Side-chain swaps in an antibody Fv against a DUF3060 protein

The target was a DUF3060 domain-containing protein from Mycobacteriaceae.

Target sequence (residues written without a prefix): MPPGSTFSVSGTHKQVAVYCDECSVNVSGVSNTVEILGNCDTLTVSGVENAVTVDTAVKIGVSGFDNRVTYHSGEPDVSKSGNNNTVQQG

Starting Fv (heavy chain H:, light chain L:, each numbered sequentially): VH: QVQLVQSGAEVKKPGASVKVSCKAFGYTFTSHNIHWVRQAPGQGLEWVGWIYPRNGETNYAQKFQGRVTMTRDTSISTAYMELSRLRSDDTAVYYCARLDSLLGGKDIWGQGTMVTVSS VL: DIQMTQSPSSVSASVGDRVTIACRASESIGLSLNWYQQRPGKAPQLLIYAAIRLQSGVPSRFSGSGSGTDFTLTINSLQPEDFATYYCQQSFGGSFTFGGGTKLEIK

Backbone model:
């Protein structure tokens, strides 16, 4: 995904991998597994039971219910709302 | 150890149904989809569908809509695939598999169940 | 359902050779592609996930490349145990369709 582009995941029980070079990724839906390779600008997760992994991100926003976000490195600007969501470095 | 153990080989007549079981060991059964994949003799792999054991949600390949039913019994960590109105071209090995390559990183395949449909 | 096309359907090669296998998706799937190895009479085994990542325990002579619709599996310095059938498989569309397979045979 080139700089400035947006990639969206919706639906249920998908297993999606995408390369991100300063792109934005939106995850909405139920029980999706998403792996984002590279350096993301903005990651937004707003659904139920989604699991998202990213190498690095500038911003991470999580809302909804039971979502889990893991970033590998960096110091993202994290906003969290909703219920039982987690954002962790891993 | 994590494993999936399937029921034994079946021989059926055209028009009958078959139900194959897949028992899970060594992991939380309700947290991972179970996929069914078949392979006719000398042919490639064909995805049949998945079931999510926590709530019983299913997704079937379009080719099998109306003939396949996937169920589970969480009390014994077992998934089932039933295929009805069997034809000779349903002769195949049927695998159950946990296909979680992205998160958790591990695929687990059952040993396969041979289903033979002959007159 | 997303259709996966593999080529070639078979390849004949010698120990030590470099082999490439191609896979094409009917629509863009990002990196949502796995490669499997299957030996006769055995269940498939995952080699490559996310198009480019090596599964734990898989020798480094295996590598994957590509994104979007066009993908390649490369085996460098082919070994006797590598003679098997290889499948690509997509996980993007909610269905998990496989390519038709590529049988790798000893020359």
């Amino acid at each position: 995904m080139p700089p400035g582009s947006t990639f969206s995941v919706s639906g249920t029980h998908k297993q999606v991998a995408v390369y991100c070079d300063e792109c934005s990724v939106n995850v909405s839906g139920v029980s999706n597994t998403v792996e984002i390779l590279g350096n993301c600008d903005t990651l937004t997760v707003s659904g139920v039971e989604n699991a998202v992994t990213v190498d690095t991100a500038v911003k991470i926003g999580v809302s909804g219910f039971d979502n889990r976000v893991t970033y590998h490195s960096g110091e993202p600007d994290v906003s969290k709302s909703g219920n039982n969501n987690t954002v962790q470095q891993g | 150890q994590v494993q999936l153990v399937q029921s034994g080989a079946e021989v059926k007549k055209p028009g009958a149904s078959v139900k194959v079981s897949c028992k899970a060991f060594g992991y939380t059964f309700t947290s991972h989809n179970i996929h069914w994949v078949r392979q006719a003799p000398g042919q490639g792999l064909e995805w049949v569908g998945w079931i999510y054991p926590r709530n019983g949600e299913t997704n079937y390949a379009q080719k099998f809509q109306g003939r396949v039913t996937m169920t589970r019994d969480t009390s014994i960590s077992t998934a089932y695939m039933e295929l009805s109105r069997l034809r000779s071209d349903d002769t195949a090995v049927y695998y159950c598999a946990r296909l979680d390559s992205l998160l958790g990183g591990k695929d687990i395949w059952g040993q396969g169940t041979m289903v033979t449909v002959s007159s | 359902d997303i259709q996966m096309t593999q080529s070639p359907s078979s390849v004949s090669a010698s120990v030590g050779d470099r082999v490439t296998i191609a896979c094409r998706a009917s629509e863009s799937i990002g990196l949502s592609l796995n490669w499997y190895q299957q030996r006769p009479g055995k269940a498939p085994q995952l080699l490559i996930y996310a198009a480019i990542r090596l599964q734990s325990g898989v020798p480094s002579r295996f590598s994957g490349s590509g994104s979007g619709t066009d993908f390649t599996l490369t085996i460098n310095s082919l070994q006797p145990e590598d003679f098997a059938t290889y499948y690509c498989q997509q996980s993007f569309g909610g269905s998990f369709t496989f390519g038709g397979g590529t049988k790798l045979e000893i020359k």

All structures and binding outcomes here were predicted by computation, and none was measured.

Round 1. Scoring H:S101T suggested better binding to the target. This CDR-H3 residue only grazed target Q15, as serine or threonine. Nearby, H:L103 gained packing and a backbone hydrogen bond with target E35, while H:L99 lost its backbone bond to Q15. The branched side chain may have helped indirectly by adjusting the loop. The swap was kept.

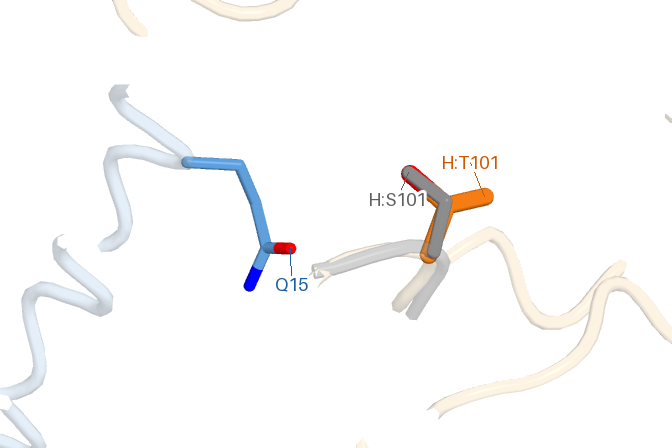
H:S101T beside target Q15, with the old side chain gray, the new one orange and target residues blue. In every panel, a dashed line is a polar contact in that particular model; the description keeps to bonds found in a majority of the models.

Round 2. As a result of L:S32D, much of the predicted affinity was lost. The CDR-L1 serine had hydrogen-bonded to the backbone of target A17, and the variant could not be placed reliably. Aspartate cannot donate a hydrogen bond as serine does, and its charge may have been costly to bury. Serine stayed.

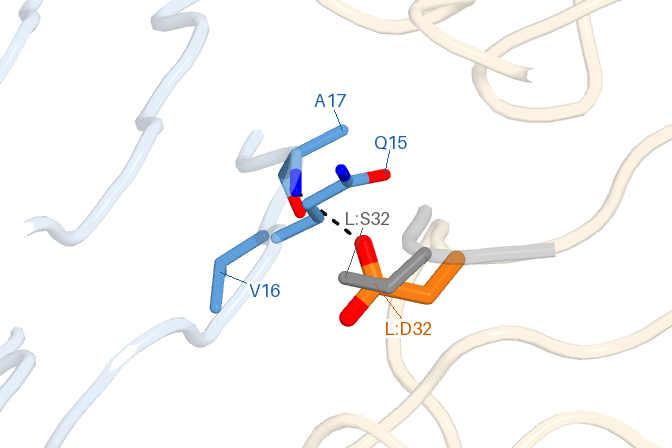
L:S32D with target Q15, V16 and A17.

Round 3. Against the target, the L:F92V variant was predicted to perform far worse than the best design so far. In CDR-L3, phenylalanine had rested against target F7 and V16, whereas valine reached only V16. Hydrogen bonds appeared from H:Y52 to E49 and from the H:L99 backbone to Q15, but apparently could not make up for the missing ring. The swap was dropped.

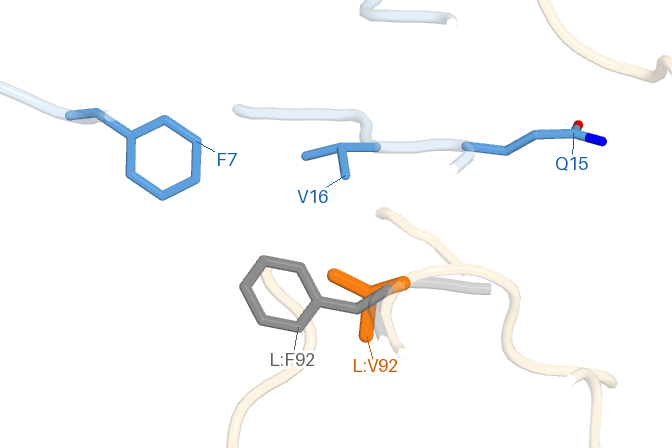
L:F92V with target F7, Q15 and V16.

Round 4. Scoring H:Y52N/H:D100L/L:F96T suggested much poorer binding. H:Y52 in CDR-H2 had packed against target H13 and L:F96 in CDR-L3 against Q15, which H:D100 in CDR-H3 only brushed. The variant had no dependable pose. Removing both aromatic rings was a plausible cause, though no swap was isolated, and none was kept.

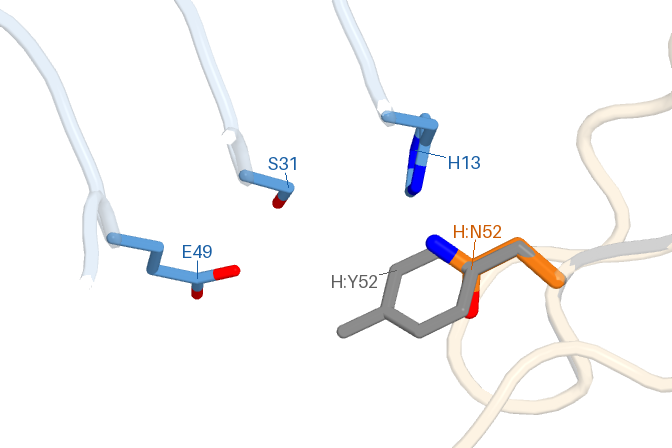
H:Y52N, laid onto the earlier design's pose, with target H13, S31 and E49.

Round 5. With H:L103F, predicted affinity was neither appreciably gained nor lost. The CDR-H3 leucine had covered target T33, E35, A51 and T53. Phenylalanine added V34 and retained the backbone hydrogen bond to E35, and the H:L99 backbone bond to Q15 returned. The added contacts brought no clear benefit, and the swap was not adopted in this round.

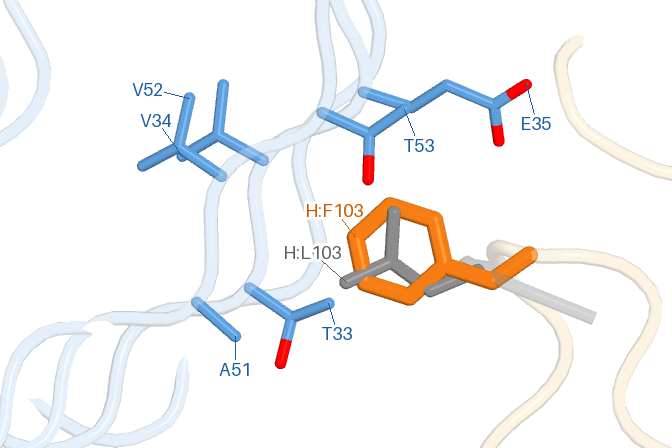
H:L103F with target T33, V34, E35, A51, V52 and T53.

Round 6. The H:Y52Q/L:S32H/L:I52L variant performed far worse in the predictions than the best design so far. The original residues had contacted target H13, the A17 backbone and L37, respectively, and no trustworthy complex emerged for the variant. Together with round 2, this hinted that L:32 needed a small side chain, although the other swaps could also have been responsible. All were discarded.

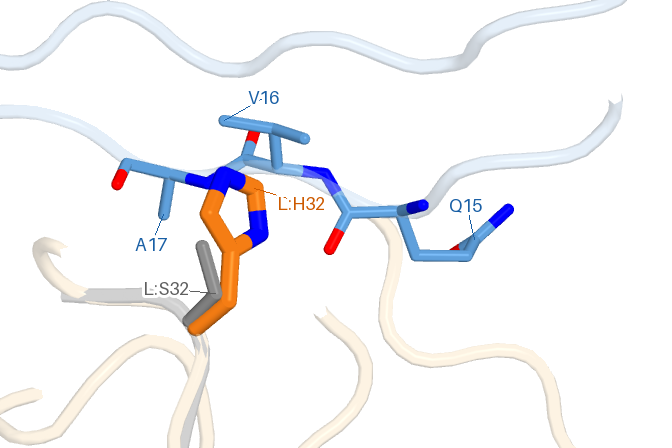
L:S32H, laid onto the earlier design's pose, with target Q15, V16 and A17.

Round 7. Scoring H:Y52G/H:E57V/L:G30R suggested far poorer binding. In CDR-H2, the tyrosine's packing and the glutamate's hydrogen bond with target H13 both vanished. In CDR-L1, arginine lay against target F7 and V18, where glycine had merely skimmed A17, and H:L99 regained its backbone bond to Q15. The losses around H13 probably outweighed these gains, and the set was dropped.

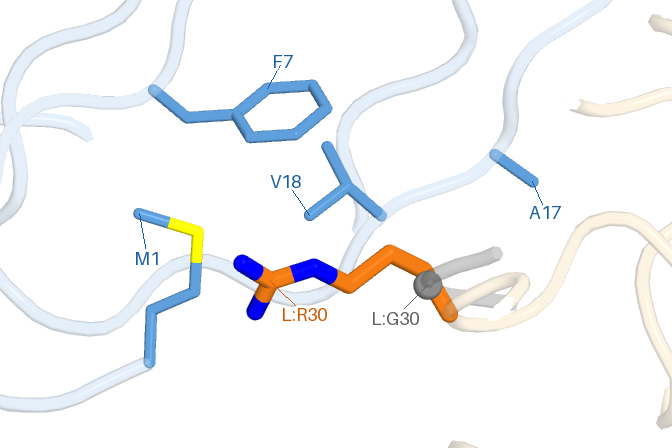
L:G30R with target M1, F7, A17 and V18.

Round 8. As a result of H:L103D, computed affinity hardly changed. Aspartate gave up the leucine's packing on target T33, E35, A51 and T53 but preserved the backbone hydrogen bond to E35. Since leucine, phenylalanine and aspartate fared alike, the backbone seemed to matter more here than the side chain. The swap was not kept.

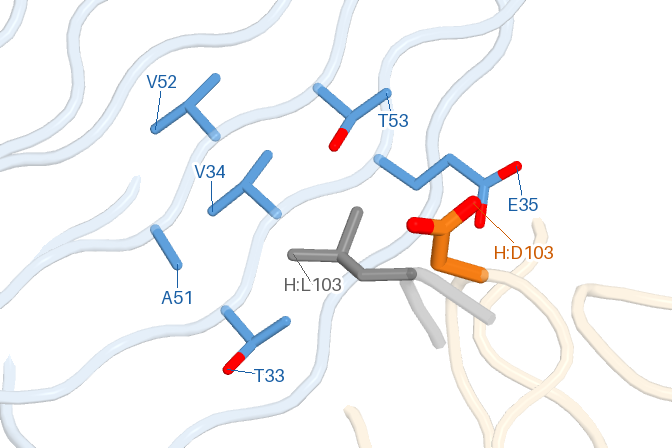
H:L103D with target T33, V34, E35, A51, V52 and T53.

Round 9. Against the target, the H:N33H variant was predicted to do far worse than the best design so far. The CDR-H1 asparagine had hydrogen-bonded to target H13. Histidine did so too and added packing, while H:L99 recovered its backbone bond to Q15. These contacts did not explain the decline, and the histidine was rejected.

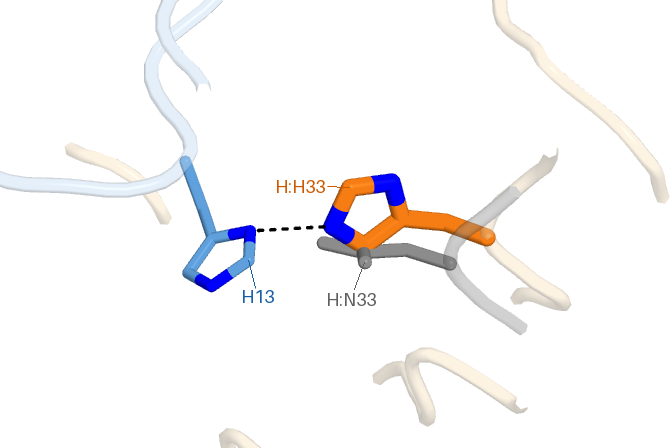
H:N33H with target H13.

Round 10. Scoring H:L99P pointed to much poorer binding. The leucine had made only marginal contact with target Q15, yet the proline variant found no reliable pose. Proline restricts the backbone and removes its amide hydrogen, so it may have distorted CDR-H3. Leucine was retained.

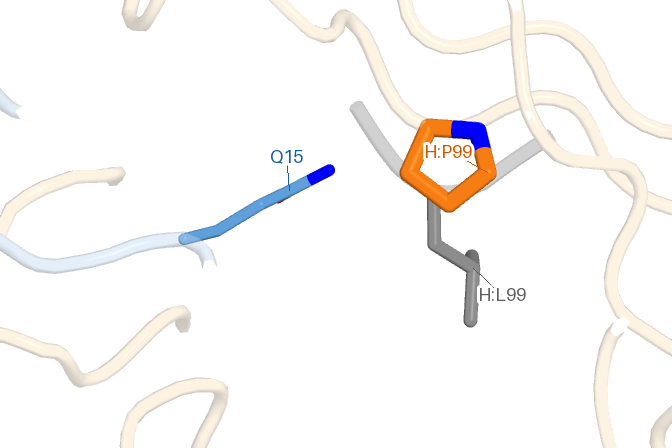
H:L99P with target Q15.

Round 11. As a result of H:N33D/H:T101V/H:L103F, predicted affinity was gained. H:D33 kept the hydrogen bond to target H13 and also packed against it; aspartate is about the size of asparagine, and its carboxylate can pair well with histidine. H:V101 made a backbone hydrogen bond to Q15, which threonine had only grazed, and H:F103 extended the leucine's packing to V34 and V52. H:L99 regained its backbone bond to Q15, while H:E57 lost its bond to H13. H:L103F alone had been neutral, so the gain probably involved the other swaps or the combination. All three were carried forward.

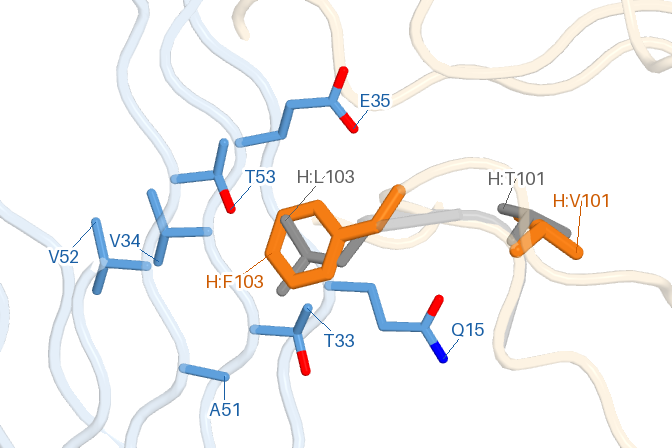
H:L103F and H:T101V with target Q15, T33, V34, E35, A51, V52 and T53.

Round 12. The H:E57H/L:L31M/L:A50F variant was predicted to perform far worse than the best design so far. H:57 lost its faint contact with target T12 and H13. In CDR-L1, methionine kept the leucine's backbone pairing with A17 and packing on A17 and Y19, but let go of V18 and L37. In CDR-L2, phenylalanine spread over Q15, V16, A17 and E35, where alanine had scarcely reached A17. The ring may have crowded out CDR-H3, since H:L102 stopped packing against Q15 and V16 and H:D100 lost a hydrogen bond to Q15. None of the swaps was kept.

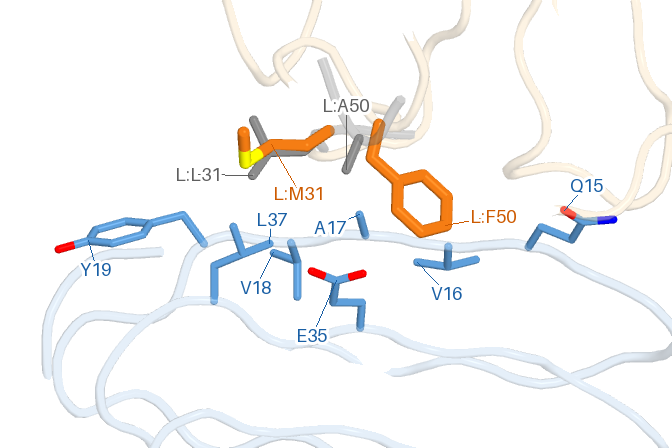
L:L31M and L:A50F with target Q15 through Y19, E35 and L37.

Round 13. Scoring L:G30Y suggested better binding to the target. Glycine had offered only a glancing contact with target A17, whereas tyrosine lay against M1, F7 and V18. Covering this hydrophobic patch with a broad ring was the likely source of the gain, and the swap was kept.

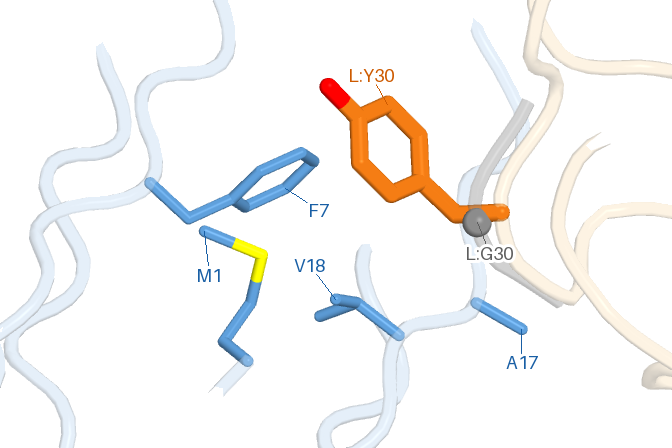
L:G30Y with target M1, F7, A17 and V18.

Round 14. As a result of H:R54K/H:D100V/L:Y30V, modelled affinity was lost. In CDR-H2, lysine preserved the arginine's salt bridge to target E49. H:V100 lacked the aspartate's hydrogen bond to Q15, and L:V30 held F7 and V18 but fell short of M1. Either loss could have contributed, and the set was dropped.

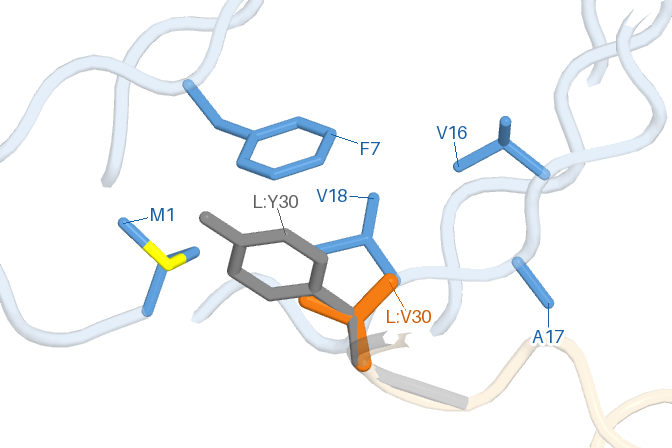
L:Y30V with target M1, F7, V16, A17 and V18.

Round 15. Against the target, the H:R54K/L:G93D/L:F96Y variant was predicted to outperform the best design so far. H:K54 again maintained the salt bridge to target E49. In CDR-L3, L:D93 lightly touched K14, where glycine had made no lasting contact. L:Y96 retained the phenylalanine's packing on Q15 and added a hydrogen bond to the H13 backbone, a plausible benefit of its hydroxyl that was not tested alone. H:D100 lost its bond to Q15, so that bond appeared dispensable. All three swaps were kept.

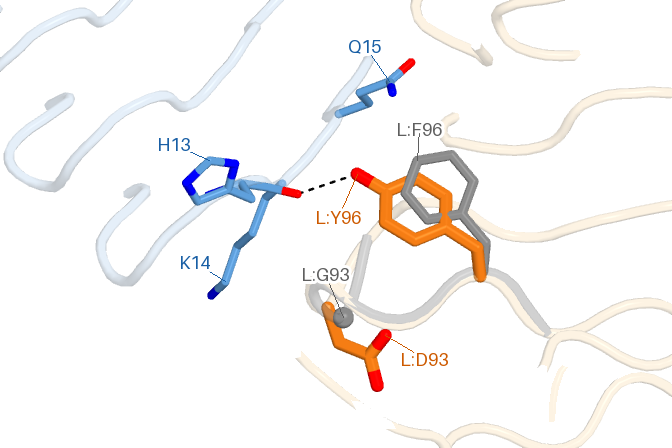
L:F96Y and L:G93D with target H13, K14 and Q15.

The round 15 design was the best overall, with a confidently modelled interface and far better predicted binding than the start. It carried H:N33D/H:R54K/H:S101V/H:L103F/L:G30Y/L:G93D/L:F96Y.

Final Fv: VH: QVQLVQSGAEVKKPGASVKVSCKAFGYTFTSHDIHWVRQAPGQGLEWVGWIYPKNGETNYAQKFQGRVTMTRDTSISTAYMELSRLRSDDTAVYYCARLDVLFGGKDIWGQGTMVTVSS VL: DIQMTQSPSSVSASVGDRVTIACRASESIYLSLNWYQQRPGKAPQLLIYAAIRLQSGVPSRFSGSGSGTDFTLTINSLQPEDFATYYCQQSFDGSYTFGGGTKLEIK

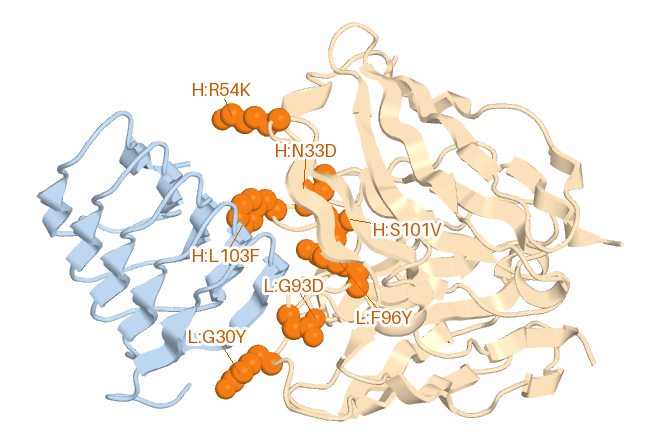
The final complex, with the target pale blue, the binder pale orange and side chains that differ from the start as orange spheres.

Overall, the predictions favored a binder that gripped the target strand from K14 to Y19 through hydrogen bonds involving the backbone: L:L31 and L:S32 with A17, and L:S91, H:L99 and H:V101 with Q15. Around these they favored large, water-excluding side chains, with L:Y30 over M1, F7 and V18, L:F92 on V16, and leucines at L:31 and H:102. Target H13 was best served by a compact polar residue at H:33 and the rings of H:W50, H:Y52 and L:Y96. Positive side chains at H:54 and L:53 met target E49 and E35, while H:103 tolerated quite different side chains, each keeping the backbone bond to E35. The predictions disfavored aspartate at L:32, valine at L:92, histidine at H:33 and proline at H:99. Less certainly, because these came only in combinations, they argued against removing the H:Y52 ring or adding bulk at L:32 or L:50.